# Tuning an antibody against a bacterial DUF1330 protein, one swap at a time

The starting design is an antibody Fv that sits across a helix, strands and loops of a bacterial DUF1330 domain-containing protein.

Target: MPALVFGNIVAVRNPEGLAEYRRRAASTLEPYGGRFFLRGADIDVLEGDWVPGHVSVVEFPSAEHARRWYRSPEYQELVAVRTGVDLQLVLFEGEEG

Starting design: VH: QVQLVESGAEVKKPGSSVKVSCKASGGTSRRFIFSWVRQAPGQGPEWMGGISSLYASTKYAPKFQGRVTITADDFAGTVYMELSSLRSEDTAMYYCAKSKNLIDYVSSDVWGKGTTVTVSS VL: QSVLTQPPSVSAAPGQKVTISCSGSSSNGELGPVSWYQQLPGTAPKLLIYDDDERLSGIPDRFSGSKSGTSATLGITGLQTGDEADYYCGTLDFSLGPRVVFGGGTKLTVL

In silico complex, binder last:
């Protein structure tokens, strides 16, 4: 079953690290079957108090593919690069509707 | 749609300071990203700096570091740019602009009409 | 700081196509996300293309963008006399994070 990784950047204390992360992160997805579903979505808050930051969504063939991507040496190197970037990453796994 | 309106034109003497305001109106978000860009007669645009709700500090182009201050009044939707120690080469059209995304200043999709600052001795 | 180089002018006849280049310099050889702006006389710059190749809503599909390594290209097909303008590229200077550098501009003349 497909899985989604939701990413939400809410604060940036390391803008140089964010720029390097942006340059390199997309290429880490391909070996694990990840592709962007949304990149930098336009946000319209329809209800509630939550105001997202910069949102992206990546689709993977399965939750296990997403976990292998997250744990990969290639991606983990970029986690260090983005120290000081407040990124919320959430893996969603469920059934297709 | 978001509209941006800069304050009126200014004539200044060398060595003085100028503060320009930019009021944002229309469809807005509490998350924001604005730039100040200037353009001298016959020349291309020059990014001076910008302010964003996501970055801890205001960002400035190195050329203007130390002379420019950009601030925002979050609830009024107004952004300010102050340029100090004015010189004749600071004579230009000054624009405020809003970026399409929240994490960089390069994709400015809404611009004010601009305001002229003239520095003459 | 990075410098973006554009040809100072290009020209073509109505109905033809033209490309405008934008190249990085020695201070930063890699281009960040590239935007393209059109500026008609007496007006503010108008965003055409962002994120290298994404057309802003309302921009005709005869405008296109591409990027390869250290250079980017704006393509305009089916030239119209109303396309006569100055065109600017802009990108992030990766060494400066979110900061922007603009190209020097290209004057397009439609003969």
């Amino acid at each position: 079953m497909p899985a989604l990784v939701f990413g939400n950047i809410v604060a940036v204390r390391n803008p140089e690290g964010l720029a390097e992360y942006r340059r390199r992160a997309a290429s880490t997805l391909e070996p694990y079957g990840g592709r962007f579903f949304l990149r930098g979505a336009d946000i319209d808050v329809l209800e509630g108090d939550w105001v997202p930051g910069h949102v992206s969504v990546v689709e993977f063939p399965s939750a296990e593919h997403a976990r292998r991507w997250y744990r990969s040496p290639e991606y983990q190197e970029l986690v260090a690069v983005r120290t000081g970037v407040d990124l919320q990453l959430v893996l969603f796994e469920g059934e297709e509707g | 749609q978001v509209q941006l309106v800069e304050s009126g034109a200014e004539v200044k003497k060398p060595g003085s300071s100028v503060k320009v305001s930019c009021k944002a109106s229309g469809g807005t978000s509490r998350r924001f990203i604005f730039s100040w860009v200037r353009q001298a007669p016959g020349q291309g645009p020059e990014w001076m700096g910008g302010i964003s709700s996501l970055y801890a500090s205001t960002k400035y182009a190195p050329k203007f570091q130390g002379r420019v201050t950009i601030t925002a009044d979050d609830f009024a939707g107004t952004v300010y740019m102050e340029l100090s120690s004015l010189r004749s080469e600071d004579t230009a059209m000054y624009y405020c602009a809003k970026s399409k995304n929240l994490i960089d200043y390069v994709s400015s999709d809404v611009w004010g009409k601009g305001t002229t600052v003239t520095v003459s001795s | 700081q990075s410098v973006l180089t554009q040809p100072p002018s290009v020209s073509a006849a109505p109905g033809q196509k033209v490309t405008i280049s934008c190249s990085g310099s020695s201070s930063n050889g890699e281009l960040g996300p590239v935007s393209w702006y059109q500026q008609l006389p007496g007006t503010a710059p108008k965003l055409l293309i962002y994120d290298d190749d994404e057309r802003l809503s309302g921009i005709p599909d005869r405008f296109s963008g591409s990027k390869s390594g250290t250079s980017a290209t704006l393509g305009i097909t089916g030239l119209q006399t109303g396309d006569e303008a100055d065109y600017y590229c802009g990108t992030l200077d990766f060494s400066l994070g979110p900061r922007v550098v603009f190209g020097g501009g290209t004057k397009l003349t439609v003969l």

Numbering runs sequentially along each chain, and residues marked heavy or light belong to the antibody. Heavy Leu54 and Tyr55 lie along the target's stretch from Ile9 to Pro15, while heavy Arg31 meets its Val51–Gly53 loop. CDR-H3 reaches target Leu18, Arg22, Asp42, Gly53 and His54, and the light chain rests on the target helix at Ala19 and Arg23.

All structures and effects here are computed: each verdict comes from how a structure prediction model scores the interface, with no assay involved. Every mutant is compared with the current lead, initially the starting design.

## 1. What does tyrosine do at heavy position 31?

Heavy p.Arg31Tyr replaces an arginine that lies against target Val51, Pro52 and Gly53 and hydrogen-bonds to the backbone of the first two. The mutant ranks far lower and is dropped. The model cannot place it reliably, so its contacts are unknown; a rigid ring may fit this loop less easily than a flexible chain.

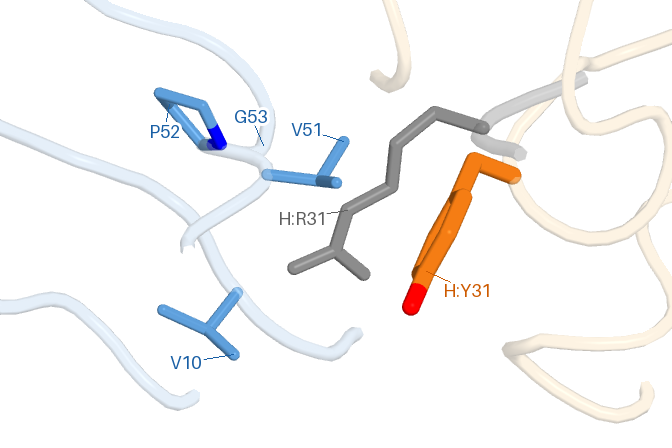
Heavy p.Arg31Tyr, with the old side chain in gray, the new one in orange, and target Val10, Val51, Pro52 and Gly53 in blue. These views use one predicted model apiece and draw its polar contacts as dashes; the text follows the consensus of the predictions, so the two can differ.

## 2. Is there a place for lysine at light position 97?

Light p.Gly97Lys adds a long, positive side chain where glycine only grazes target Pro15. Predicted binding is greatly reduced, and no dependable arrangement emerges. Lysine may crowd the interface, or CDR-L3 may need a backbone shape that glycine allows.

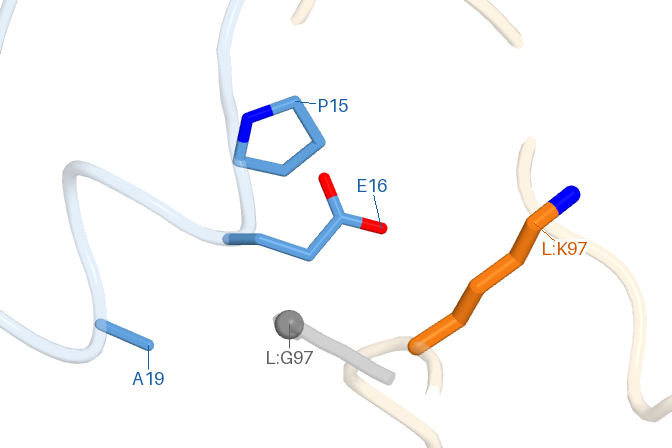
Light p.Gly97Lys, overlaid on the earlier design's pose near target Pro15, Glu16 and Ala19.

## 3. Ring or branched chain at light position 94?

Light p.Phe94Ile removes a ring resting on target Ala19 and Arg23. This mutant is inferior by the score. Isoleucine keeps only the Arg23 contact, suggesting that the broader ring covers the helix better. New contacts from heavy Leu54 to target Val10 and light Asp51 to target Arg22 do not compensate.

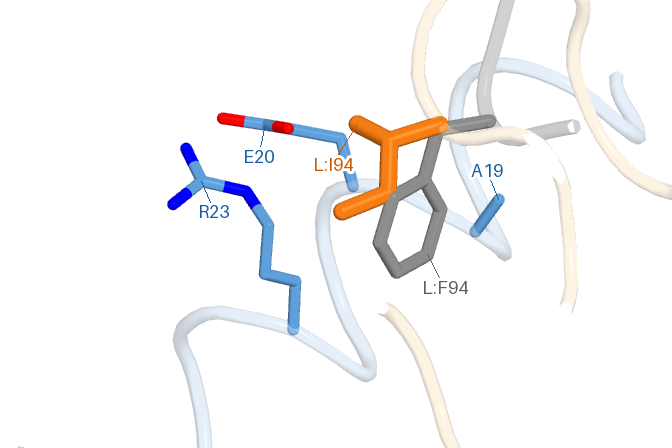
Light p.Phe94Ile beside target Ala19, Glu20 and Arg23.

## 4. What if heavy position 104 is neutral?

Heavy p.Asp104Thr exchanges an aspartate that forms a salt bridge with target Arg22 for threonine. The swap is predicted to weaken binding, so aspartate stays. Losing the charge pair is a plausible cause, though the modelled complex is too uncertain to confirm it.

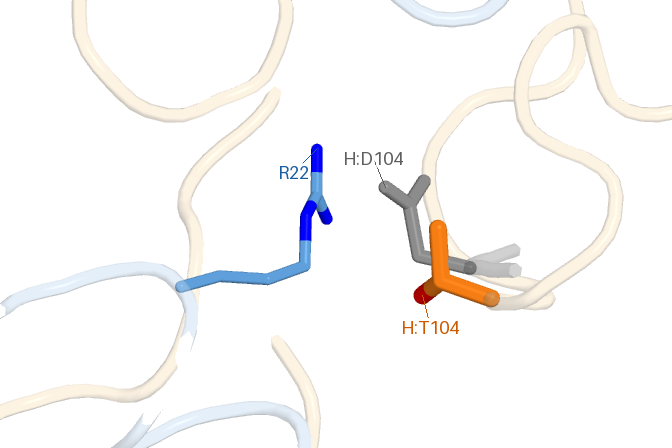
Heavy p.Asp104Thr beside target Arg22.

## 5. How does valine compare at heavy position 54?

Heavy p.Leu54Val shortens a residue that touches target Ile9 and shares a backbone hydrogen bond with target Val12. The mutant is predicted to bind far worse and has no trustworthy placement. Valine branches closer to the backbone, so it may both fall short of Ile9 and disturb that bond.

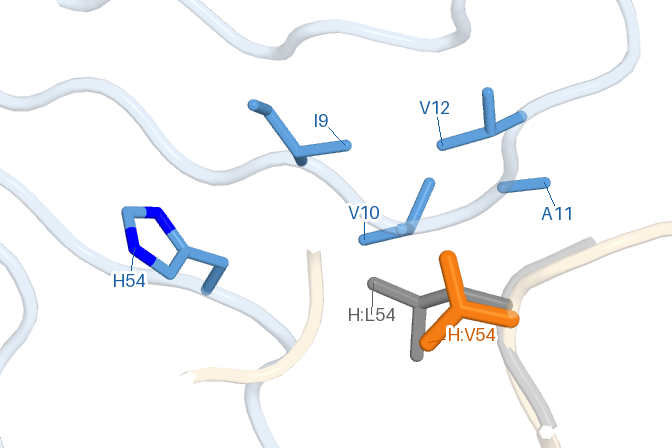
Heavy p.Leu54Val with target Ile9 through Val12 and His54.

## 6. Does the hydroxyl at heavy position 55 matter?

Heavy p.Tyr55Phe takes the hydroxyl off a ring lying against target Val12 and Pro15. The result ranks lower, and the starting design remains the current lead. Phenylalanine holds Val12 but loses Pro15, although light Asp51 gains a salt bridge to target Arg22. A polar tip may help this side chain settle.

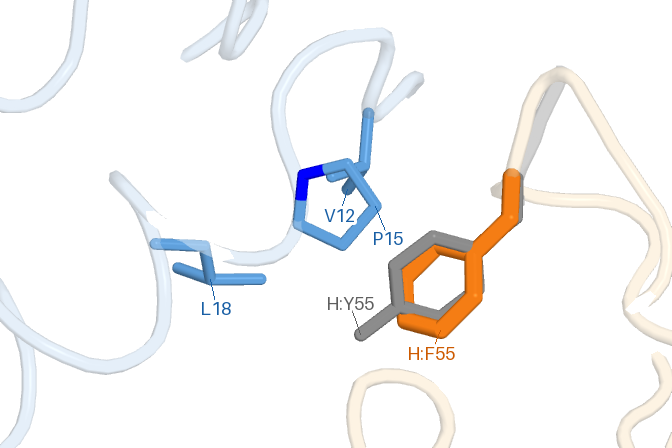
Heavy p.Tyr55Phe near target Val12, Pro15 and Leu18.

## 7. What about an acid at heavy position 55?

Heavy p.Tyr55Glu trades that same ring on target Val12 and Pro15 for a flexible acid. Predicted binding is improved, and this mutant becomes the current lead.

Glutamate keeps both contacts, probably through its carbon stem, while offering a polar end to water. Heavy Leu54 now reaches target Val10, light Pro33 touches target Arg22, and light Asp51 pairs with that arginine, while light Phe94 leaves target Arg23. The benefit may come from this wider resettling.

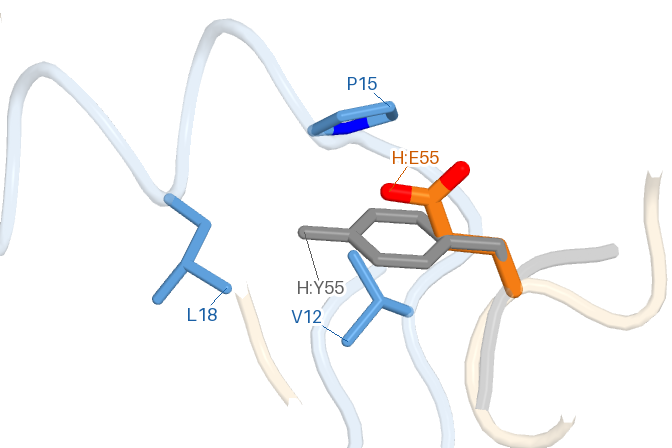
Heavy p.Tyr55Glu near target Val12, Pro15 and Leu18.

## 8. Does a ring suit heavy position 54?

Heavy p.Leu54Phe enlarges the leucine that now contacts target Ile9 and Val10 and bonds to the Val12 backbone. The mutant is far inferior by the score, and its position on the target is unresolved. Since valine also fared poorly, shape seems to matter here as well as hydrophobicity.

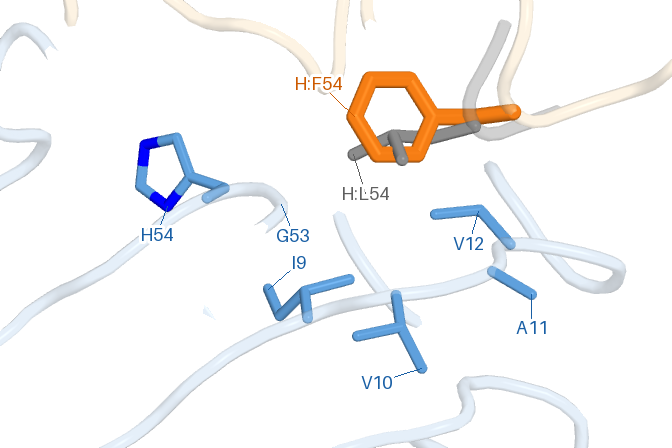
Heavy p.Leu54Phe with target Ile9 through Val12, Gly53 and His54.

## 9. What does a side chain do at light position 32?

Light p.Gly32Asn puts an amide where glycine makes no consistent target contact. The swap is predicted to strengthen binding and joins heavy Glu55 in the current lead.

Asparagine hydrogen-bonds to the backbone of target Ala19 and leans on Arg23. This added hold on the helix likely outweighs two lost contacts, heavy Leu54 with target Ile9 and light Pro33 with target Arg22.

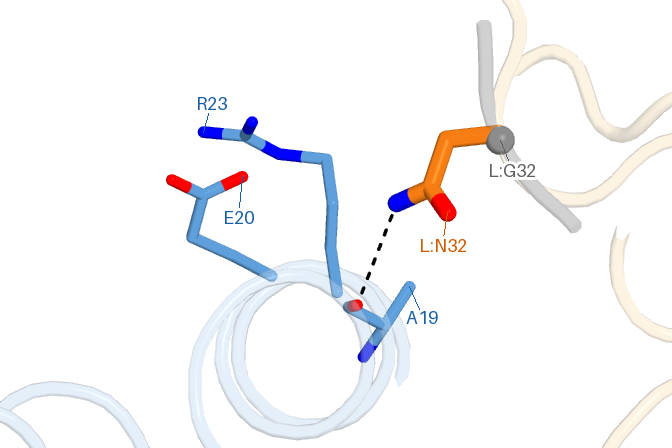
Light p.Gly32Asn beside target Ala19, Glu20 and Arg23.

## 10. How does a charge fare at light position 92?

Light p.Leu92Glu changes a CDR-L3 leucine with no lasting contact to the target. The mutant ranks higher and takes over as the current lead. Glutamate makes no lasting contact either, so the contacts do not explain the gain. An effect on loop shape or overall charge is possible.

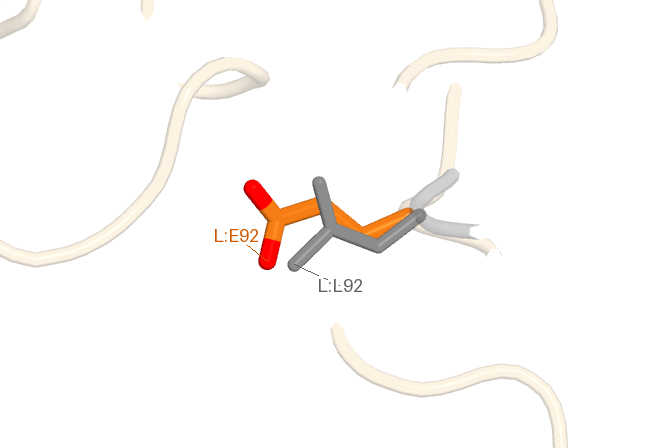
Light p.Leu92Glu, with no target residue near enough to be drawn.

## 11. Can lysine stand in at heavy position 103?

Heavy p.Ile103Lys replaces an isoleucine nestled among target Ile9, Leu18, Arg22 and His54. Predicted binding is sharply reduced, and the model finds no convincing complex. The swap probably forces a positive charge into a partly hydrophobic site, right beside the positive Arg22.

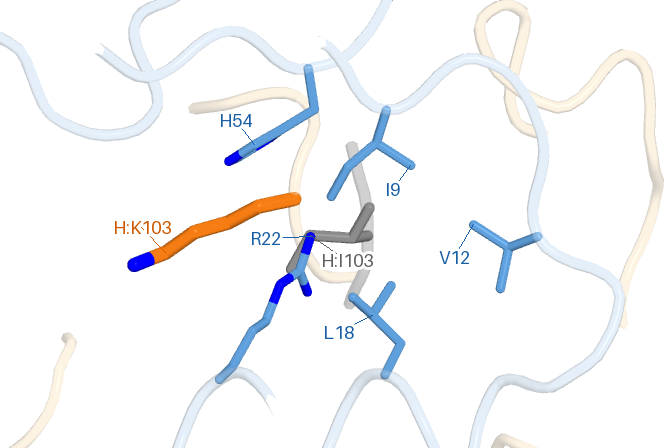
Heavy p.Ile103Lys among target Ile9, Val12, Leu18, Arg22 and His54.

## 12. What does leucine do at heavy position 31?

Heavy p.Arg31Leu removes an arginine that now touches target Val51 and Gly53 and hydrogen-bonds to the Val51 backbone. Predicted binding is essentially unchanged, so the current lead keeps arginine.

Leucine touches only Val51. Light Arg99 gains contact with target Pro15, while light Glu54 loses a salt bridge to target Arg39. Arginine's charge and hydrogen bond look dispensable here, so tyrosine's trouble in the starting design may have been its shape.

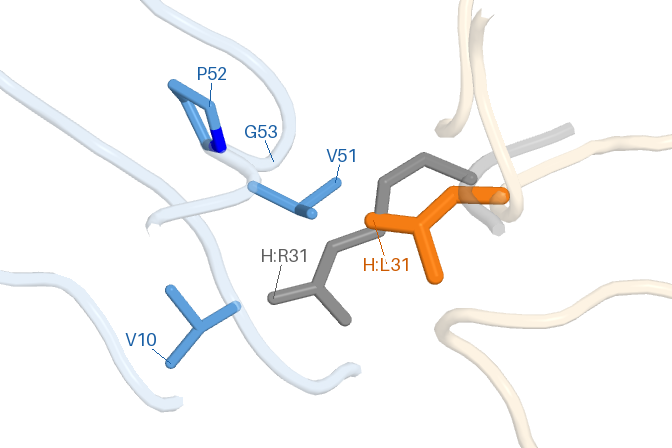
Heavy p.Arg31Leu beside target Val10, Val51, Pro52 and Gly53.

## 13. Does arginine suit heavy position 54?

Heavy p.Leu54Arg brings a charge to the spot where leucine meets target Ile9, Val10 and Gly53 and bonds to the Val12 backbone. The mutant ranks far lower. No reliable structure results, but a long, charged side chain is presumably a poor match for this nonpolar patch.

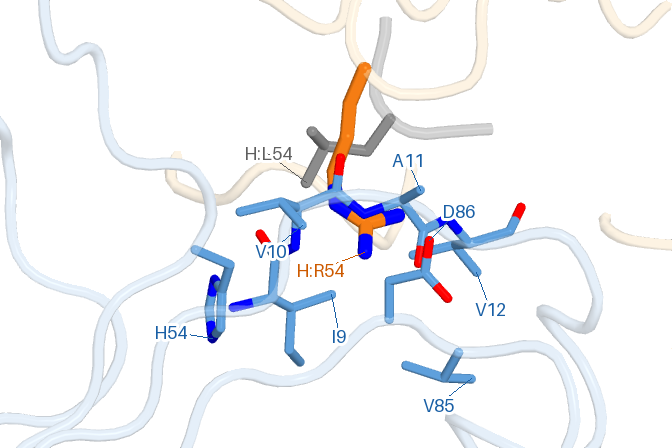
Heavy p.Leu54Arg, overlaid on the earlier design's pose with target Ile9 through Val12, His54, Val85 and Asp86.

## 14. Polar or nonpolar at heavy position 101?

Heavy p.Asn101Leu replaces an amide resting on target His54 with a hydrocarbon of similar size. The two rank about level, and the current lead stands.

Leucine keeps His54 and adds target Gly40, while heavy Asp104 and light Pro33 engage target Arg22. Light Asn32 trades its bond to target Ala19 and its packing against Arg23 for a hydrogen bond to Arg23. These gains and losses may cancel.

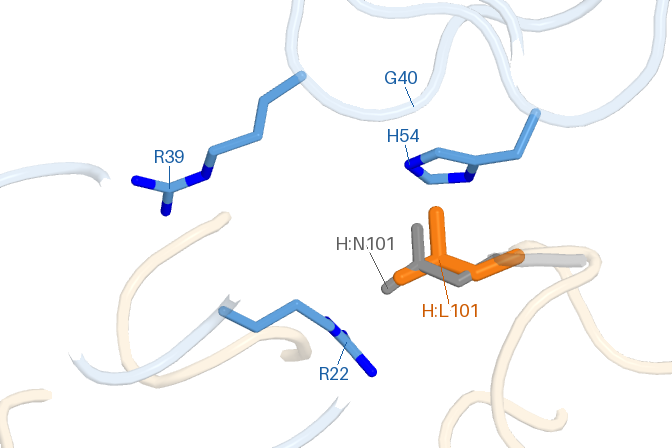
Heavy p.Asn101Leu near target Arg22, Arg39, Gly40 and His54.

## 15. Does methionine suit heavy position 54?

Heavy p.Leu54Met puts an unbranched chain in leucine's place against target Ile9, Val10 and Gly53. Predicted binding is about the same, and leucine is retained.

Methionine preserves the Ile9 and Val10 contacts and the backbone bond to target Val12, though not the Gly53 contact. Heavy Arg31 also reaches target Val10, and light Arg99 meets target Pro15. Flexible and nonpolar, methionine can probably mimic leucine where valine and phenylalanine cannot.

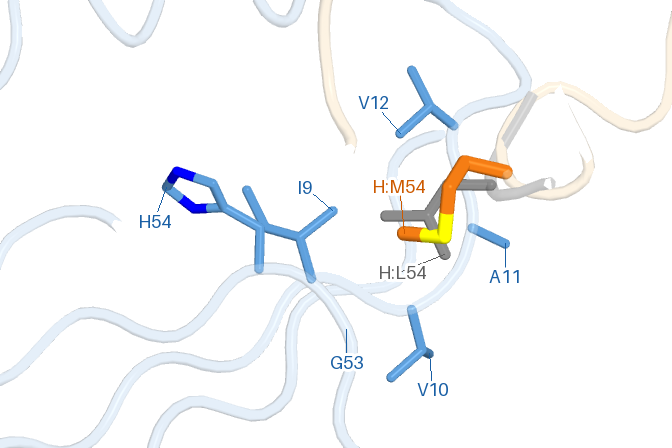
Heavy p.Leu54Met with target Ile9 through Val12, Gly53 and His54.

## 16. Amide or acid at light position 32?

Light p.Asn32Glu replaces the asparagine that bonds to the backbone of target Ala19 and touches Arg23. The mutant is predicted to bind worse and is set aside.

Glutamate still touches Arg23, but forms no salt bridge with it and loses the Ala19 bond. Heavy Asp104 pairs with target Arg22 without making up the difference. The likely issue is that a carboxylate, unlike an amide, cannot donate a hydrogen bond to a backbone carbonyl.

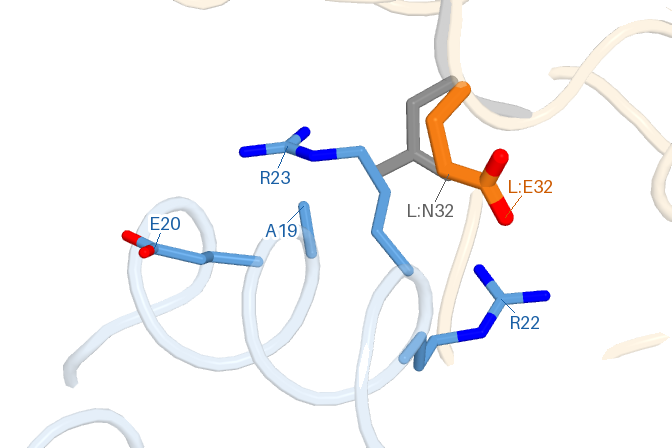
Light p.Asn32Glu beside target Ala19, Glu20, Arg22 and Arg23.

## 17. Does glutamine suit heavy position 54?

Heavy p.Leu54Gln offers a polar amide where leucine sits on target Ile9, Val10 and Gly53. The swap is predicted to weaken binding greatly.

Glutamine keeps the backbone bond to target Val12 and adds a hydrogen bond to the Ile9 backbone, but leucine's packing is gone. Heavy Arg30 also gains contact with target Val51, and heavy Asp104 pairs with target Arg22. Because similarly sized methionine is tolerated, nonpolar packing appears to count for more than these additions.

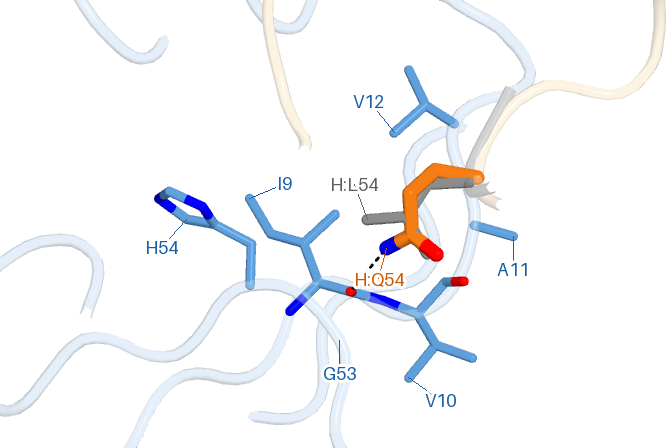
Heavy p.Leu54Gln with target Ile9 through Val12, Gly53 and His54.

## 18. What happens when tyrosine returns to heavy position 55?

Heavy p.Glu55Tyr restores the original ring where glutamate touches target Val12 and Pro15, now with both light-chain swaps present. The mutant is far inferior by the score, so glutamate stays.

Tyrosine touches the same two residues, so local contacts do not explain the gap. Light Glu30 loses its salt bridge to target Arg23 as heavy Asp104 gains one to Arg22, again suggesting that this position influences how the whole antibody sits.

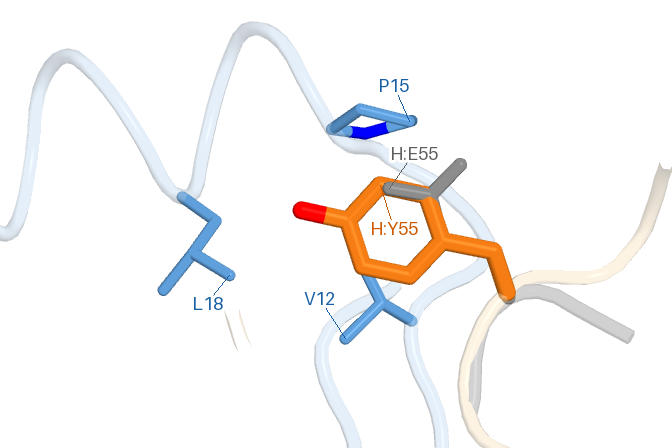
Heavy p.Glu55Tyr near target Val12, Pro15 and Leu18.

## The final design and what this target wants

The best design is mutant 10, carrying heavy p.Tyr55Glu, light p.Gly32Asn and light p.Leu92Glu. It ranks far higher than the starting design, and its interface is modelled with confidence.

Final design: VH: QVQLVESGAEVKKPGSSVKVSCKASGGTSRRFIFSWVRQAPGQGPEWMGGISSLEASTKYAPKFQGRVTITADDFAGTVYMELSSLRSEDTAMYYCAKSKNLIDYVSSDVWGKGTTVTVSS VL: QSVLTQPPSVSAAPGQKVTISCSGSSSNGELNPVSWYQQLPGTAPKLLIYDDDERLSGIPDRFSGSKSGTSATLGITGLQTGDEADYYCGTEDFSLGPRVVFGGGTKLTVL

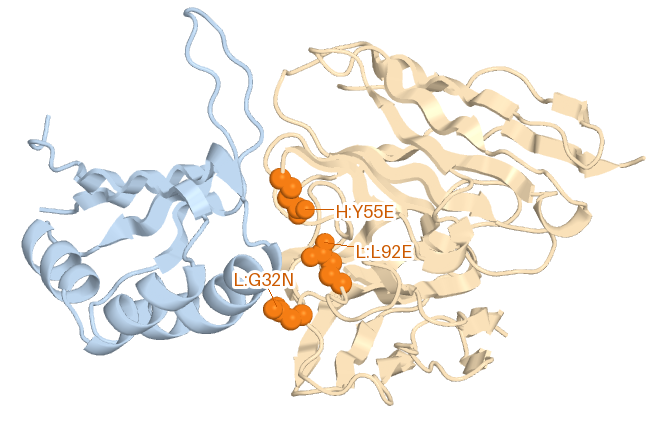
The final complex, with the target in pale blue, the antibody in pale orange and the side chains changed from the start as orange spheres.

The predictions favor two nonpolar anchors. Heavy position 54 needs leucine or methionine against target Ile9 and Val10, with its backbone bonded to Val12. Heavy Ile103 sits among target Ile9, Leu18, Arg22 and His54, though lysine is the only alternative tried there.

Around these, the predictions favor glutamate at heavy 55, an amide at light 32 to bond with the helix backbone, a ring at light 94 and glycine at light 97. Glutamate at light 92 helps for reasons unclear. Complementary charges complete the modelled interface: light Glu30, Asp51 and Glu54 pair with target Arg23, Arg22 and Arg39 respectively, and heavy Lys100 with target Asp42. Heavy positions 31 and 101 each accept leucine without gain.

The predictions argue against shorter, aromatic, polar or charged residues at heavy 54, lysine at heavy 103 or light 97, and tyrosine at heavy 31. Threonine at heavy 104 is also disfavored in the starting design, although aspartate's salt bridge is absent from the final one. Above all, they discourage giving up well-fitted nonpolar packing for an extra hydrogen bond, or an existing backbone bond for an acid that merely sits near an arginine.